Substitutions in a minibinder against the C-terminal domain of MinC

The target was the C-terminal domain of MinC from Erysipelotrichales, an inhibitor of septum formation in bacterial cell division. Its site comprised a helix and the loop following it, together with a neighbouring set of strands and the end of the chain. The binder was a 63-residue protein with three helices.

Target sequence: MHIKVKGVSGHLVFVFDDSQEFNSLMSELESLLESPLLKSDGYFPRAFFDFKSRILSVHELSKLLELLFEKQVLLFDGINMVKKEQKNDIKVIKKTIHSGEVLEINQDTLIIGQINPGAIVRFSGKLYVMGRVSGFIEGVNAKSRISGQCFKNAHIRINGVSRQSYTSSELTMLYYKDNEIFLDKGDMIYV

Starting binder sequence: MKPKTKAQKERDKRRIEQFASIMRLVIKNPGKDAPVEIIILLKLLNKYPDLADEVIEKVQKLN

Predicted starting complex, target first:
Amino acid sequence: MHIKVKGVSGHLVFVFDDSQEFNSLMSELESLLESPLLKSDGYFPRAFFDFKSRILSVHELSKLLELLFEKQVLLFDGINMVKKEQKNDIKVIKKTIHSGEVLEINQDTLIIGQINPGAIVRFSGKLYVMGRVSGFIEGVNAKSRISGQCFKNAHIRINGVSRQSYTSSELTMLYYKDNEIFLDKGDMIYV
Amino acid sequence: MKPKTKAQKERDKRRIEQFASIMRLVIKNPGKDAPVEIIILLKLLNKYPDLADEVIEKVQKLN
């Protein structure tokens, strides 16, 4: 028994043994999530995940979150692990960009909303879009890159090179390399 | 088009809550790994594409 569960109804803490391999802990967690105690009607407790002094890789964090999304018996409420706490300077814009609008971005940014046909977004750095990307999206230099989960007839231009009419329902990162637009999809983006 | 069962509606509701809960933590205190967490969430959103509009609406209203 390598996962200790603590707390009260509605607020659980899962404490993970540092000496066990991560995949073994996820198998044990999956078994715990099948418990009839967690499957009661109306029961959806908050869960905090305490990995103590363990450092989780990107892949390991992804596996944990995917399990929570698959099972939907716990609501993620936080995680404790060893990490270097340094803030990234990422701006968050919570709005849809409409036809005729021009948005200028000069730092790494997450847009939560749609970029509609007829909208123009010019950016430097890294752009992430949670929403459908259409319209004209221009990365102003070779370091610019855009990641999105849905593209519909988008014109992506980075460092002067264009990819026209890009349509995809797959997570894609578009970037400039060797005078071309390259596309990394799915699992390749984690790197 | 088949209507969703009650169980499917509840799972979808929970997934939307899950997206919002994780995104709230990422947005409020973006850390060293915030770009990674954003990419993980975008990948998860692709796995549940029928929820995308509702998730985006809910996350836009956070804070």
């Amino acid at each position: 028994m390598h996962i200790k569960v603590k707390g009260v109804s509605g607020h659980l803490v899962f404490v993970f043994d540092d000496s066990q391999e991560f995949n073994s802990l996820m198998s044990e967690l999956e078994s715990l999530l099948e418990s009839p105690l967690l499957k009661s009607d109306g029961y959806f407790p908050r869960a905090f995940f305490d990995f103590k002094s363990r450092i989780l890789s990107v892949h390991e964090l992804s596996k944990l979150l995917e399990l929570l999304f698959e099972k939907q018996v716990l609501l993620f409420d936080g995680i404790n692990m060893v990490k270097k706490e340094q803030k990234n300077d990422i701006k968050v814009i919570k709005k849809t960009i409409h036809s005729g609008e021009v948005l200028e971005i000069n730092q790494d940014t997450l847009i939560i909303g749609q970029i509609n046909p007829g909208a123009i977004v010019r950016f430097s750095g890294k752009l992430y879009v949670m929403g459908r990307v259409s319209g004209f999206i221009e990365g102003v230099n070779a370091k610019s890159r855009i990641s999105g989960q849905c593209f519909k007839n988008a014109h992506i231009r980075i460092n002067g090179v264009s990819r026209q009419s890009y349509t995809s329902s797959e997570l894609t990162m578009l970037y400039y390399k060797d005078n071309e637009i390259f596309l990394d999809k799915g699992d390749m983006i984690y790197v | 088009m088949k209507p969703k069962t009650k169980a499917q509606k509840e799972r979808d509701k929970r997934r939307i809550e899950q997206f919002a809960s994780i995104m709230r933590l990422v947005i409020k205190n973006p850390g060293k790994d915030a770009p990674v967490e954003i990419i993980i969430l975008l990948k998860l959103l692709n796995k549940y594409p029928d929820l995308a509009d509702e998730v985006i609406e809910k996350v836009q209203k956070l804070n």

All structures and binding outcomes here were computed, with no experimental measurement behind them. Each variant was made from the best design so far, called the parent, and compared with it. Substitutions always refer to the binder.

The first variant combined Q18->R, L25->M and L42->E. In helix 1, Q18 hydrogen-bonded to the target backbone at L74 and F76, and L25 rested on target F76. In helix 2, L42 lay against target M130, Q149 and L171. When these substitutions were made, predicted binding went down sharply. The binder could not be placed reliably, so there were no new contacts to read. Disrupting the glutamine's hydrogen bonds or burying a carboxylate could each have been responsible.

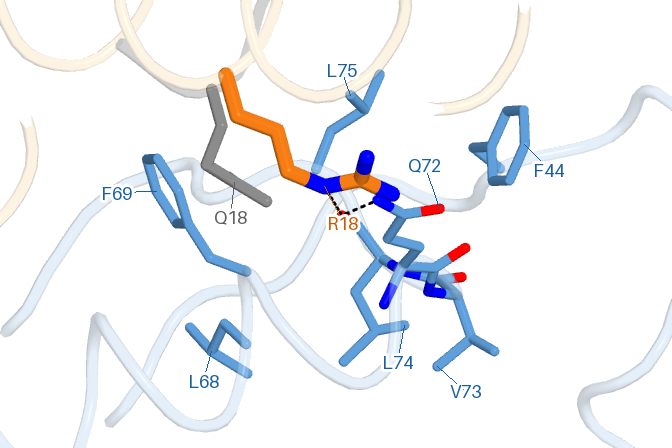
Q18->R is shown near target F69, L74 and L75, with the old side chain gray, the new one orange and target residues blue. The close-ups each come from a single predicted structure, whose polar contacts are dashed; some don't hold up in repeat predictions, and the text doesn't count them.

Next came R11->G, I22->K and P30->A. Binder I22 sat against target F69 and F76, while R11 and P30 only grazed the target. Together they made modelled binding weaker. K22 kept only marginal contact with target L65 and F76, and the other two positions stayed peripheral. Lysine was probably a poor partner for this aromatic patch, though glycine may also have loosened helix 1.

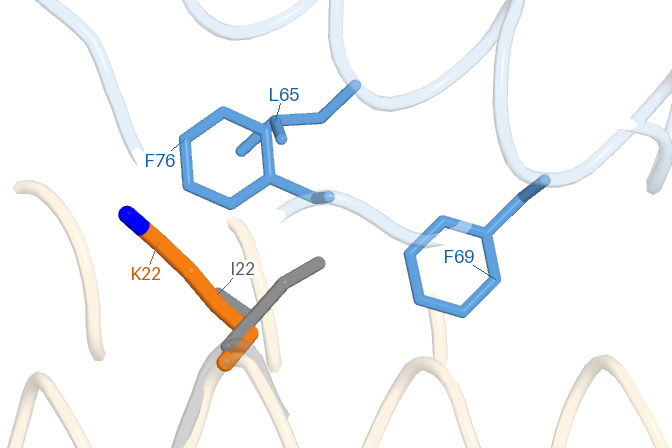
I22->K is shown with target L65, F69 and F76.

G31->Q altered the loop between the first two helices, where glycine brushed target Q86 and N88. The thing to know is that it left the predicted interaction essentially alone. Glutamine merely skimmed target N88 and D89, suggesting that a side chain had room here but little to hold.

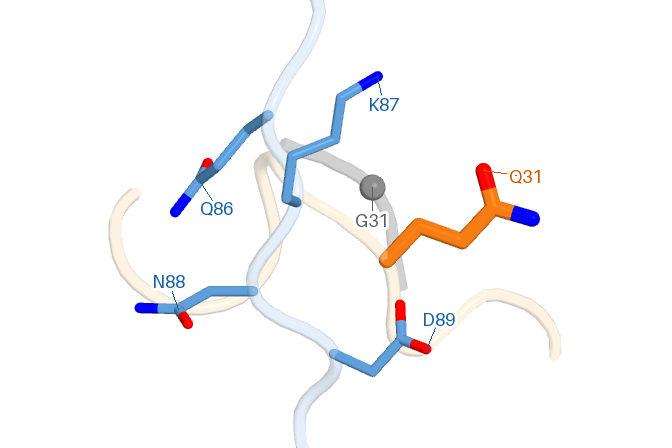
G31->Q is shown beside target Q86, K87, N88 and D89.

R14->Q was paired with I40->M. R14 had hydrogen-bonded to the target backbone at Y43 and Q72, and I40 had touched target L61 and S62. Against the parent, this variant's computed binding was judged equivalent. Q14 retained contact with target F44, and M40 with target S62. The arginine's hydrogen bonds were apparently dispensable, unless the methionine made up for them.

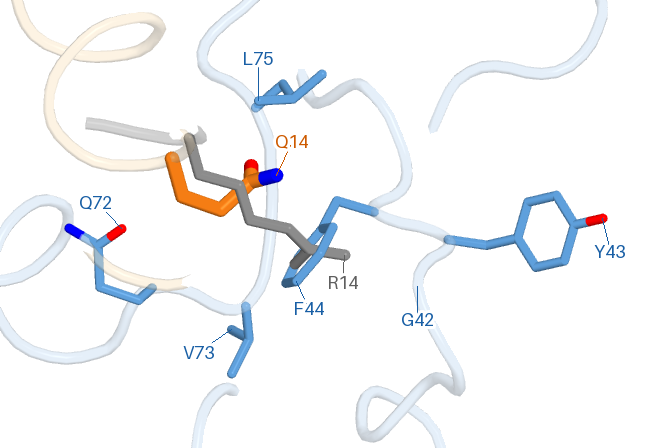
R14->Q is shown with target Y43, F44 and Q72.

K32->R changed a loop residue whose backbone hydrogen-bonded to target Q86 and N88. With it in place, the binder was predicted to outbind the parent, and it was carried forward. R32 gave up those bonds and only brushed target K83. Elsewhere, binder R15 gained contact with target F69, and binder M23 with target L110 and I112. The benefit may have been indirect, but the same gains had accompanied the neutral G31->Q, so the contacts did not really explain it.

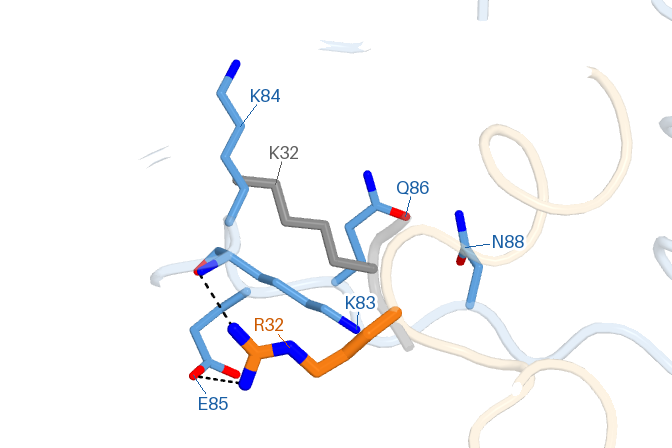
K32->R is shown near target K83, Q86 and N88.

The following variant carried M23->Q, A34->L and I39->Q. M23 covered target L110, I112 and M130, A34 was just within reach of target I90, and I39 nestled against target Y128, I189 and V191. For predicted binding, the combination was very harmful. Q23 left its hydrophobic patch, and Q39 traded its former partners for target Y190, hydrogen-bonding to the backbone there. L34 did gain contact with target N88 and I90. The likeliest cost was making two nonpolar contact residues polar at once.

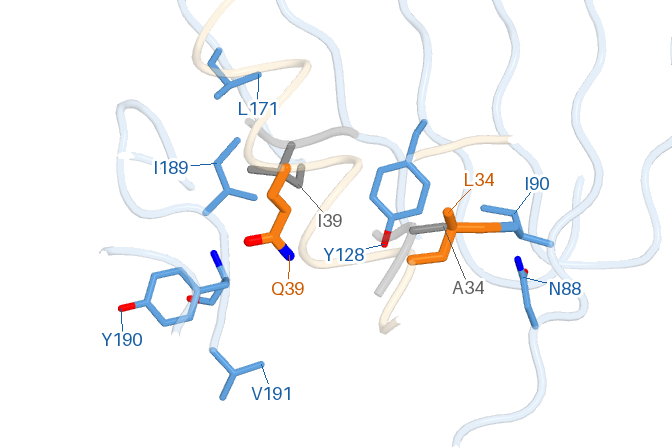
I39->Q and A34->L are shown with target N88, I90, Y128, I189 and Y190.

R15->I and N46->A both replaced hydrogen-bonding residues. R15 bonded to the target backbone at F69, and N46, late in helix 2, did so at Q149, S169 and L171. With both substitutions made, predicted binding went up, and this variant became the parent. I15 lay against target F69 and Q72, while A46 made only glancing contact. Polar groups must shed water to bond across an interface, so the old bonds may have earned little. Either substitution could have supplied the gain.

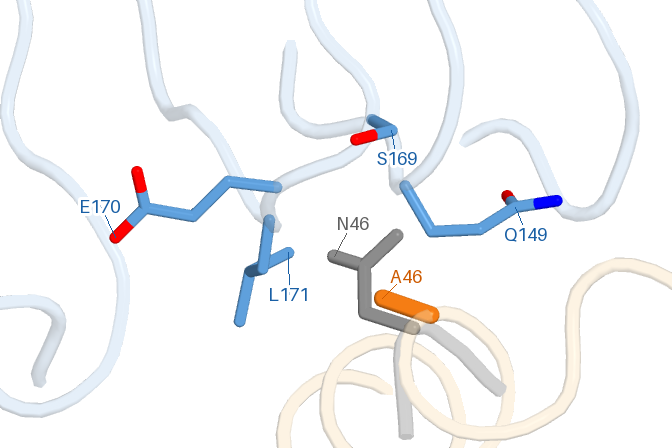
N46->A is shown with target Q149, S169, E170 and L171.

V36->E and K43->D put two acids into helix 2. V36 had touched target V58 and V191, and K43 had formed salt bridges with target E66 and D187. The pair made modelled binding no different. E36 still reached target V58. D43 sat near the two target acids but also touched target L171 and hydrogen-bonded to target Y190, which perhaps offset the charge reversal.

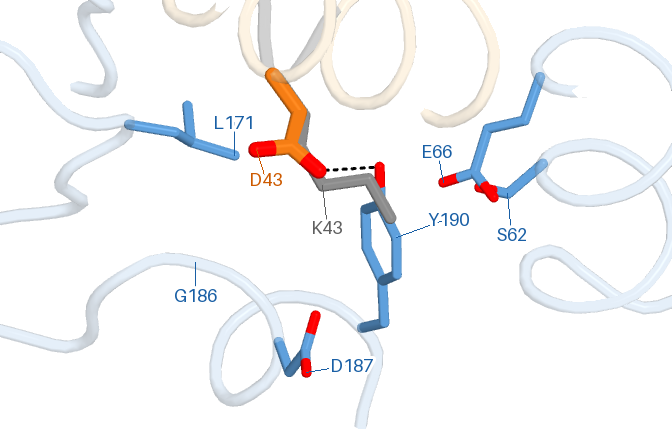
K43->D is shown among target E66, L171, D187 and Y190.

K43->D was then combined with I39->L, changing the salt-bridging lysine along with the isoleucine that met target Y128, I189 and V191. The point here is that the predicted interaction was left about as it was. L39 kept target Y128 and I189 and added Y190, to which binder D43 again hydrogen-bonded. Leucine seemed to fill much the same hydrophobic role as isoleucine.

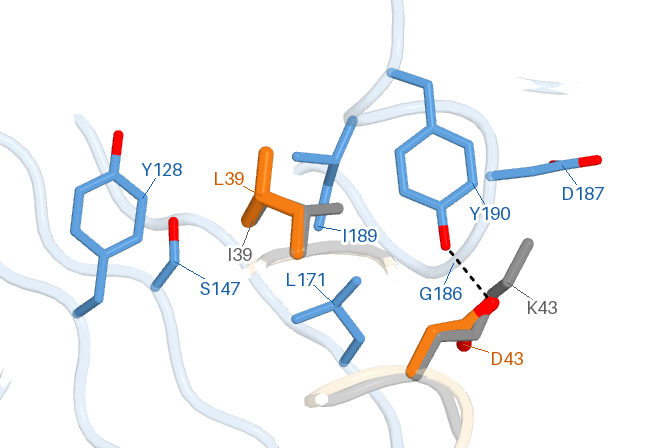
I39->L and K43->D are shown with target Y128, L171, I189 and Y190.

R14->Y and V59->M lay at opposite ends of the binder sequence. R14 bonded to the target backbone at Y43 and Q72, and V59, in helix 3, touched target I112. Set against the parent, the variant's predicted binding was judged comparable. Y14 spread across target F44, F69 and L75 and bonded to the backbone of target L68 and L74, while M59 extended to target M130. The broader contact may simply have replaced what was lost, including the hydrogen bonds from binder R11 to the target backbone.

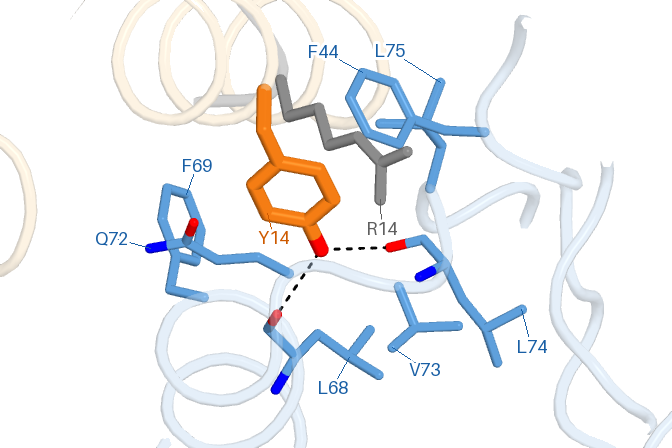
R14->Y is shown with target F44, L68, F69, L74 and L75.

G31->D and V36->Q replaced the loop glycine near target Q86 and N88 and the valine against target V58 and V191. With these in place, the modelled binder appeared to match the parent. D31 hardly engaged the target, and Q36 kept its contact with target V58. As with glutamate earlier, the methylene groups probably stood in adequately for valine.

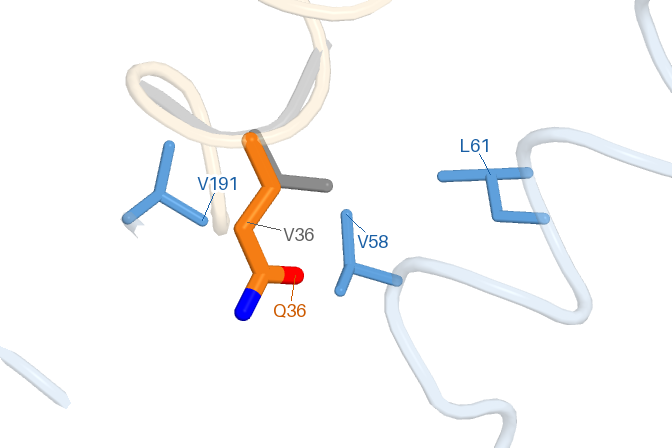
V36->Q is shown with target V58, L61 and V191.

M23->D was made alone, at the helix 1 methionine lying on target I112 and M130. For computed binding, it was harmful. Aspartate found no consistent contact with the target. A short, charged side chain presumably could neither reach nor complement this nonpolar strand surface, in keeping with glutamine's earlier withdrawal from it.

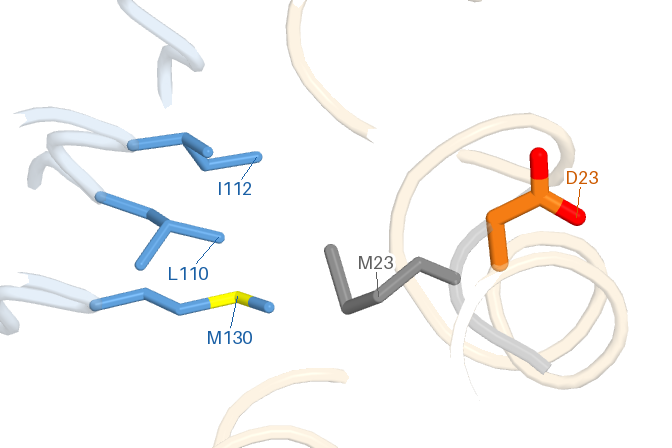
M23->D is shown with target L110, I112 and M130.

K43->D was also tried by itself, replacing the lysine that bonded to target S62 and paired with target E66 and D187. When it was made, predicted binding stayed put. Aspartate again lay near both acids, touched target L171 and hydrogen-bonded to target Y190. This looked like an even exchange, and exposed salt bridges often contribute little in any case.

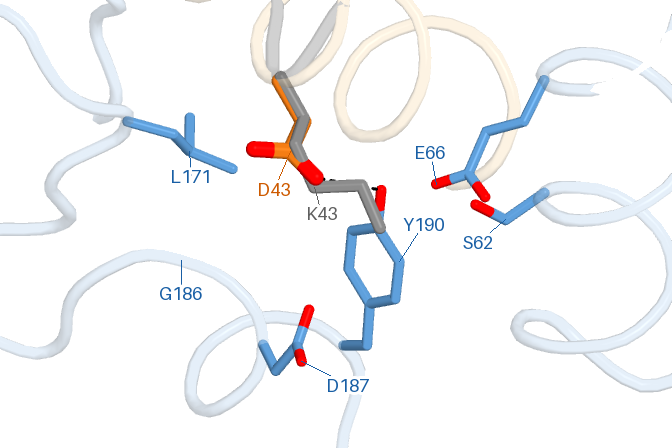
K43->D is shown with target S62, E66, D187 and Y190.

R11->Q, R14->N and I15->S shortened three side chains in helix 1. R11 bonded to the target backbone at F69 and E70, R14 did so at Y43 and Q72, and I15 leaned on target F69 and Q72. These substitutions made predicted binding weaker. Q11 only grazed target Q72, N14 retained target F44, and S15 hydrogen-bonded to target Q72 but no longer covered F69. Since R14 had twice been replaced without evident cost, positions 11 and 15, or the cumulative loss, were the likelier causes.

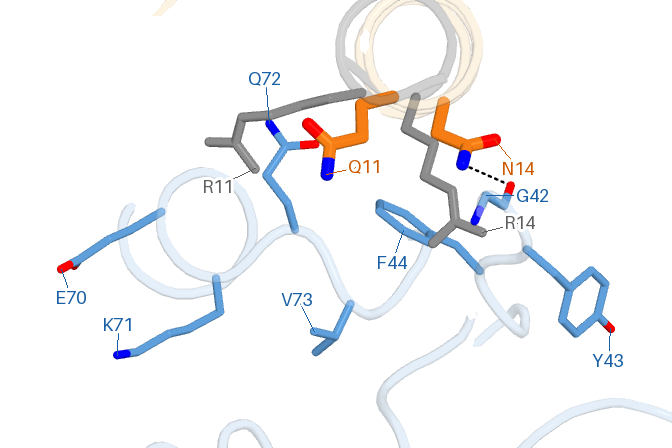
R14->N and R11->Q are shown with target Y43, F44, E70 and Q72.

D33->V was next joined to I39->L and K43->D. Loop residue D33 had only brushed target M81, while I39 lay on target Y128, I189 and V191, and K43 paired with target E66 and D187. What matters about this set is that it strengthened the predicted interaction, and all three were carried forward. L39 fitted among target Y128, L171, I189 and Y190, D43 bonded to target Y190, and V33 lightly touched target N88 and I90. The other two substitutions had been neutral together on the same parent, so D33->V made the difference in this background. Its own contacts were too slight to explain that, though it may have repositioned the loop, since binder P30 now met target V92.

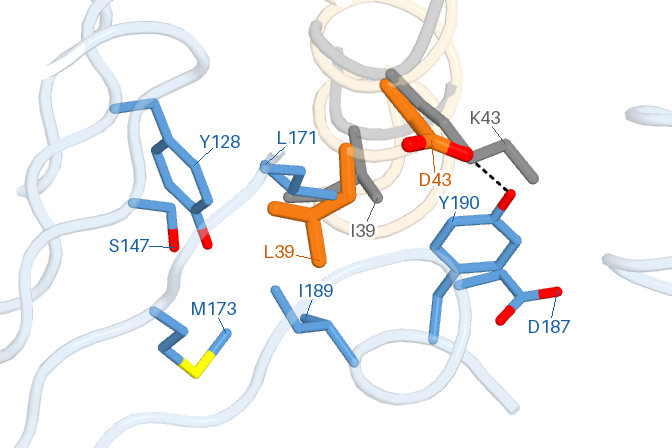
I39->L and K43->D are shown among target Y128, L171, D187, I189 and Y190.

P35->K and Q60->L followed. P35, at the start of helix 2, touched target N88, and Q60, in helix 3, hydrogen-bonded to target T96 and the backbone of target I112. Compared with the parent, computed binding was judged equivalent. K35 formed salt bridges with target D89 and D108, and L60 settled against target K94, K95 and G113. The new contacts were apparently worth about as much as the old.

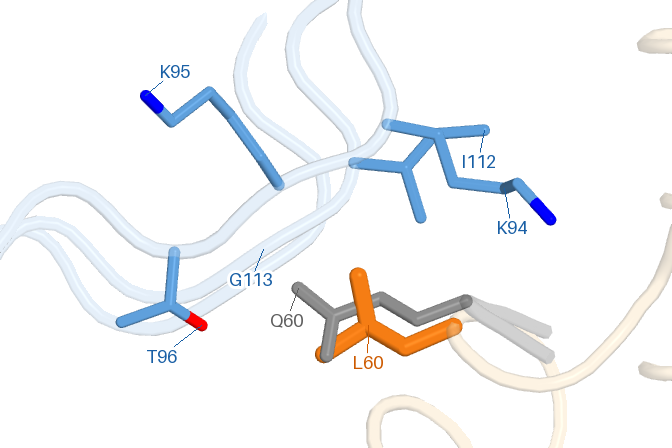
Q60->L is shown with target K94, K95, T96, I112 and G113.

Another variant combined L42->F, K47->I and V59->D. L42 sat among target M130, S147, Q149 and L171, K47 paired with target E66, and V59 touched target I112. With these in place, the binder was predicted to underperform the parent by a wide margin. F42 reached further, to target Y128 and V129, I47 lost the salt bridge, and D59 paired with target K94 while remaining against I112. Crowding by the ring, the lost ion pair and a charge on nonpolar surface were all plausible costs that could not be separated.

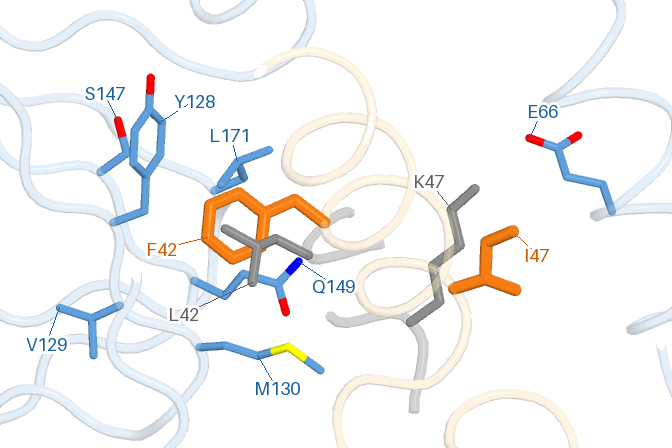
L42->F and K47->I are shown with target E66, Y128, M130 and L171.

E17->K and L41->S changed residues at the margin of the interface, E17 near target F44 and L75, and L41 near target L65. For predicted binding, the pair was harmful. K17 had no stable target contact and S41 only skimmed target M130, while binder R11 and R14 lost hydrogen bonds to the target backbone. The effect was probably indirect: serine may have weakened the binder's own core, or lysine may have disturbed the nearby arginines.

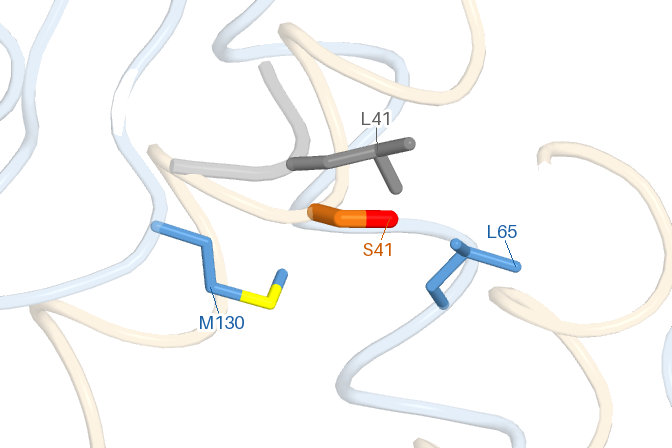
L41->S is shown with target L65 and M130.

The best design overall carried R15->I, K32->R, D33->V, I39->L, K43->D and N46->A. It was predicted to bind far better than the starting design, and its interface was modelled with confidence.

Final binder sequence: MKPKTKAQKERDKRIIEQFASIMRLVIKNPGRVAPVEILILLDLLAKYPDLADEVIEKVQKLN

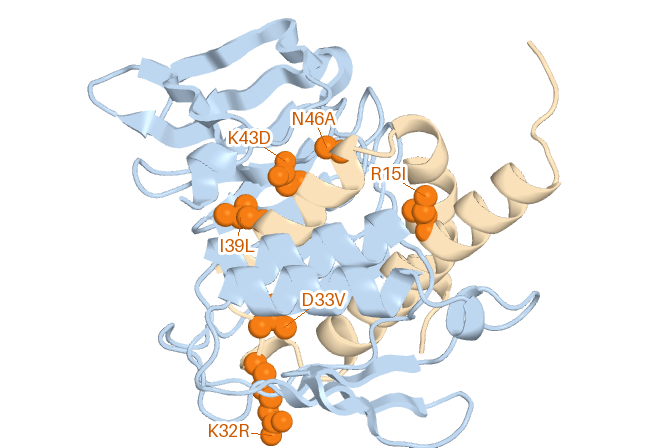
The final complex is shown with the target pale blue, the binder pale orange and the side chains that differ from the start as orange spheres.

The predictions favored a binder that covered two nonpolar regions of MinC. Around target F69 and F76, that meant binder I15, F19, I22, L25 and L44, with R11, R14, Q18 and S21 hydrogen-bonding to the adjacent target backbone. On the strands and chain end, it meant methionine at binder position 23 against target I112 and M130, leucine or isoleucine at 39 against target Y128 and I189, leucine at 42 and valine at 59. Several of these residues were never varied, or varied only in groups, and the most direct evidence was for position 23.

The predictions also favored arginine at 32 and valine at 33 in the binder loop, and isoleucine at 15 together with alanine at 46. Binder positions 14, 31, 36 and 43 accepted quite different side chains, and added contacts or salt bridges did not reliably help. The clearest thing to avoid was an acid at 23. On the weaker evidence of combined substitutions, the predictions also disfavored polar or charged residues at 22, 39, 41, 42 and 59, a bulky ring at 42, arginine at 18, and shortening 11, 14 and 15 together.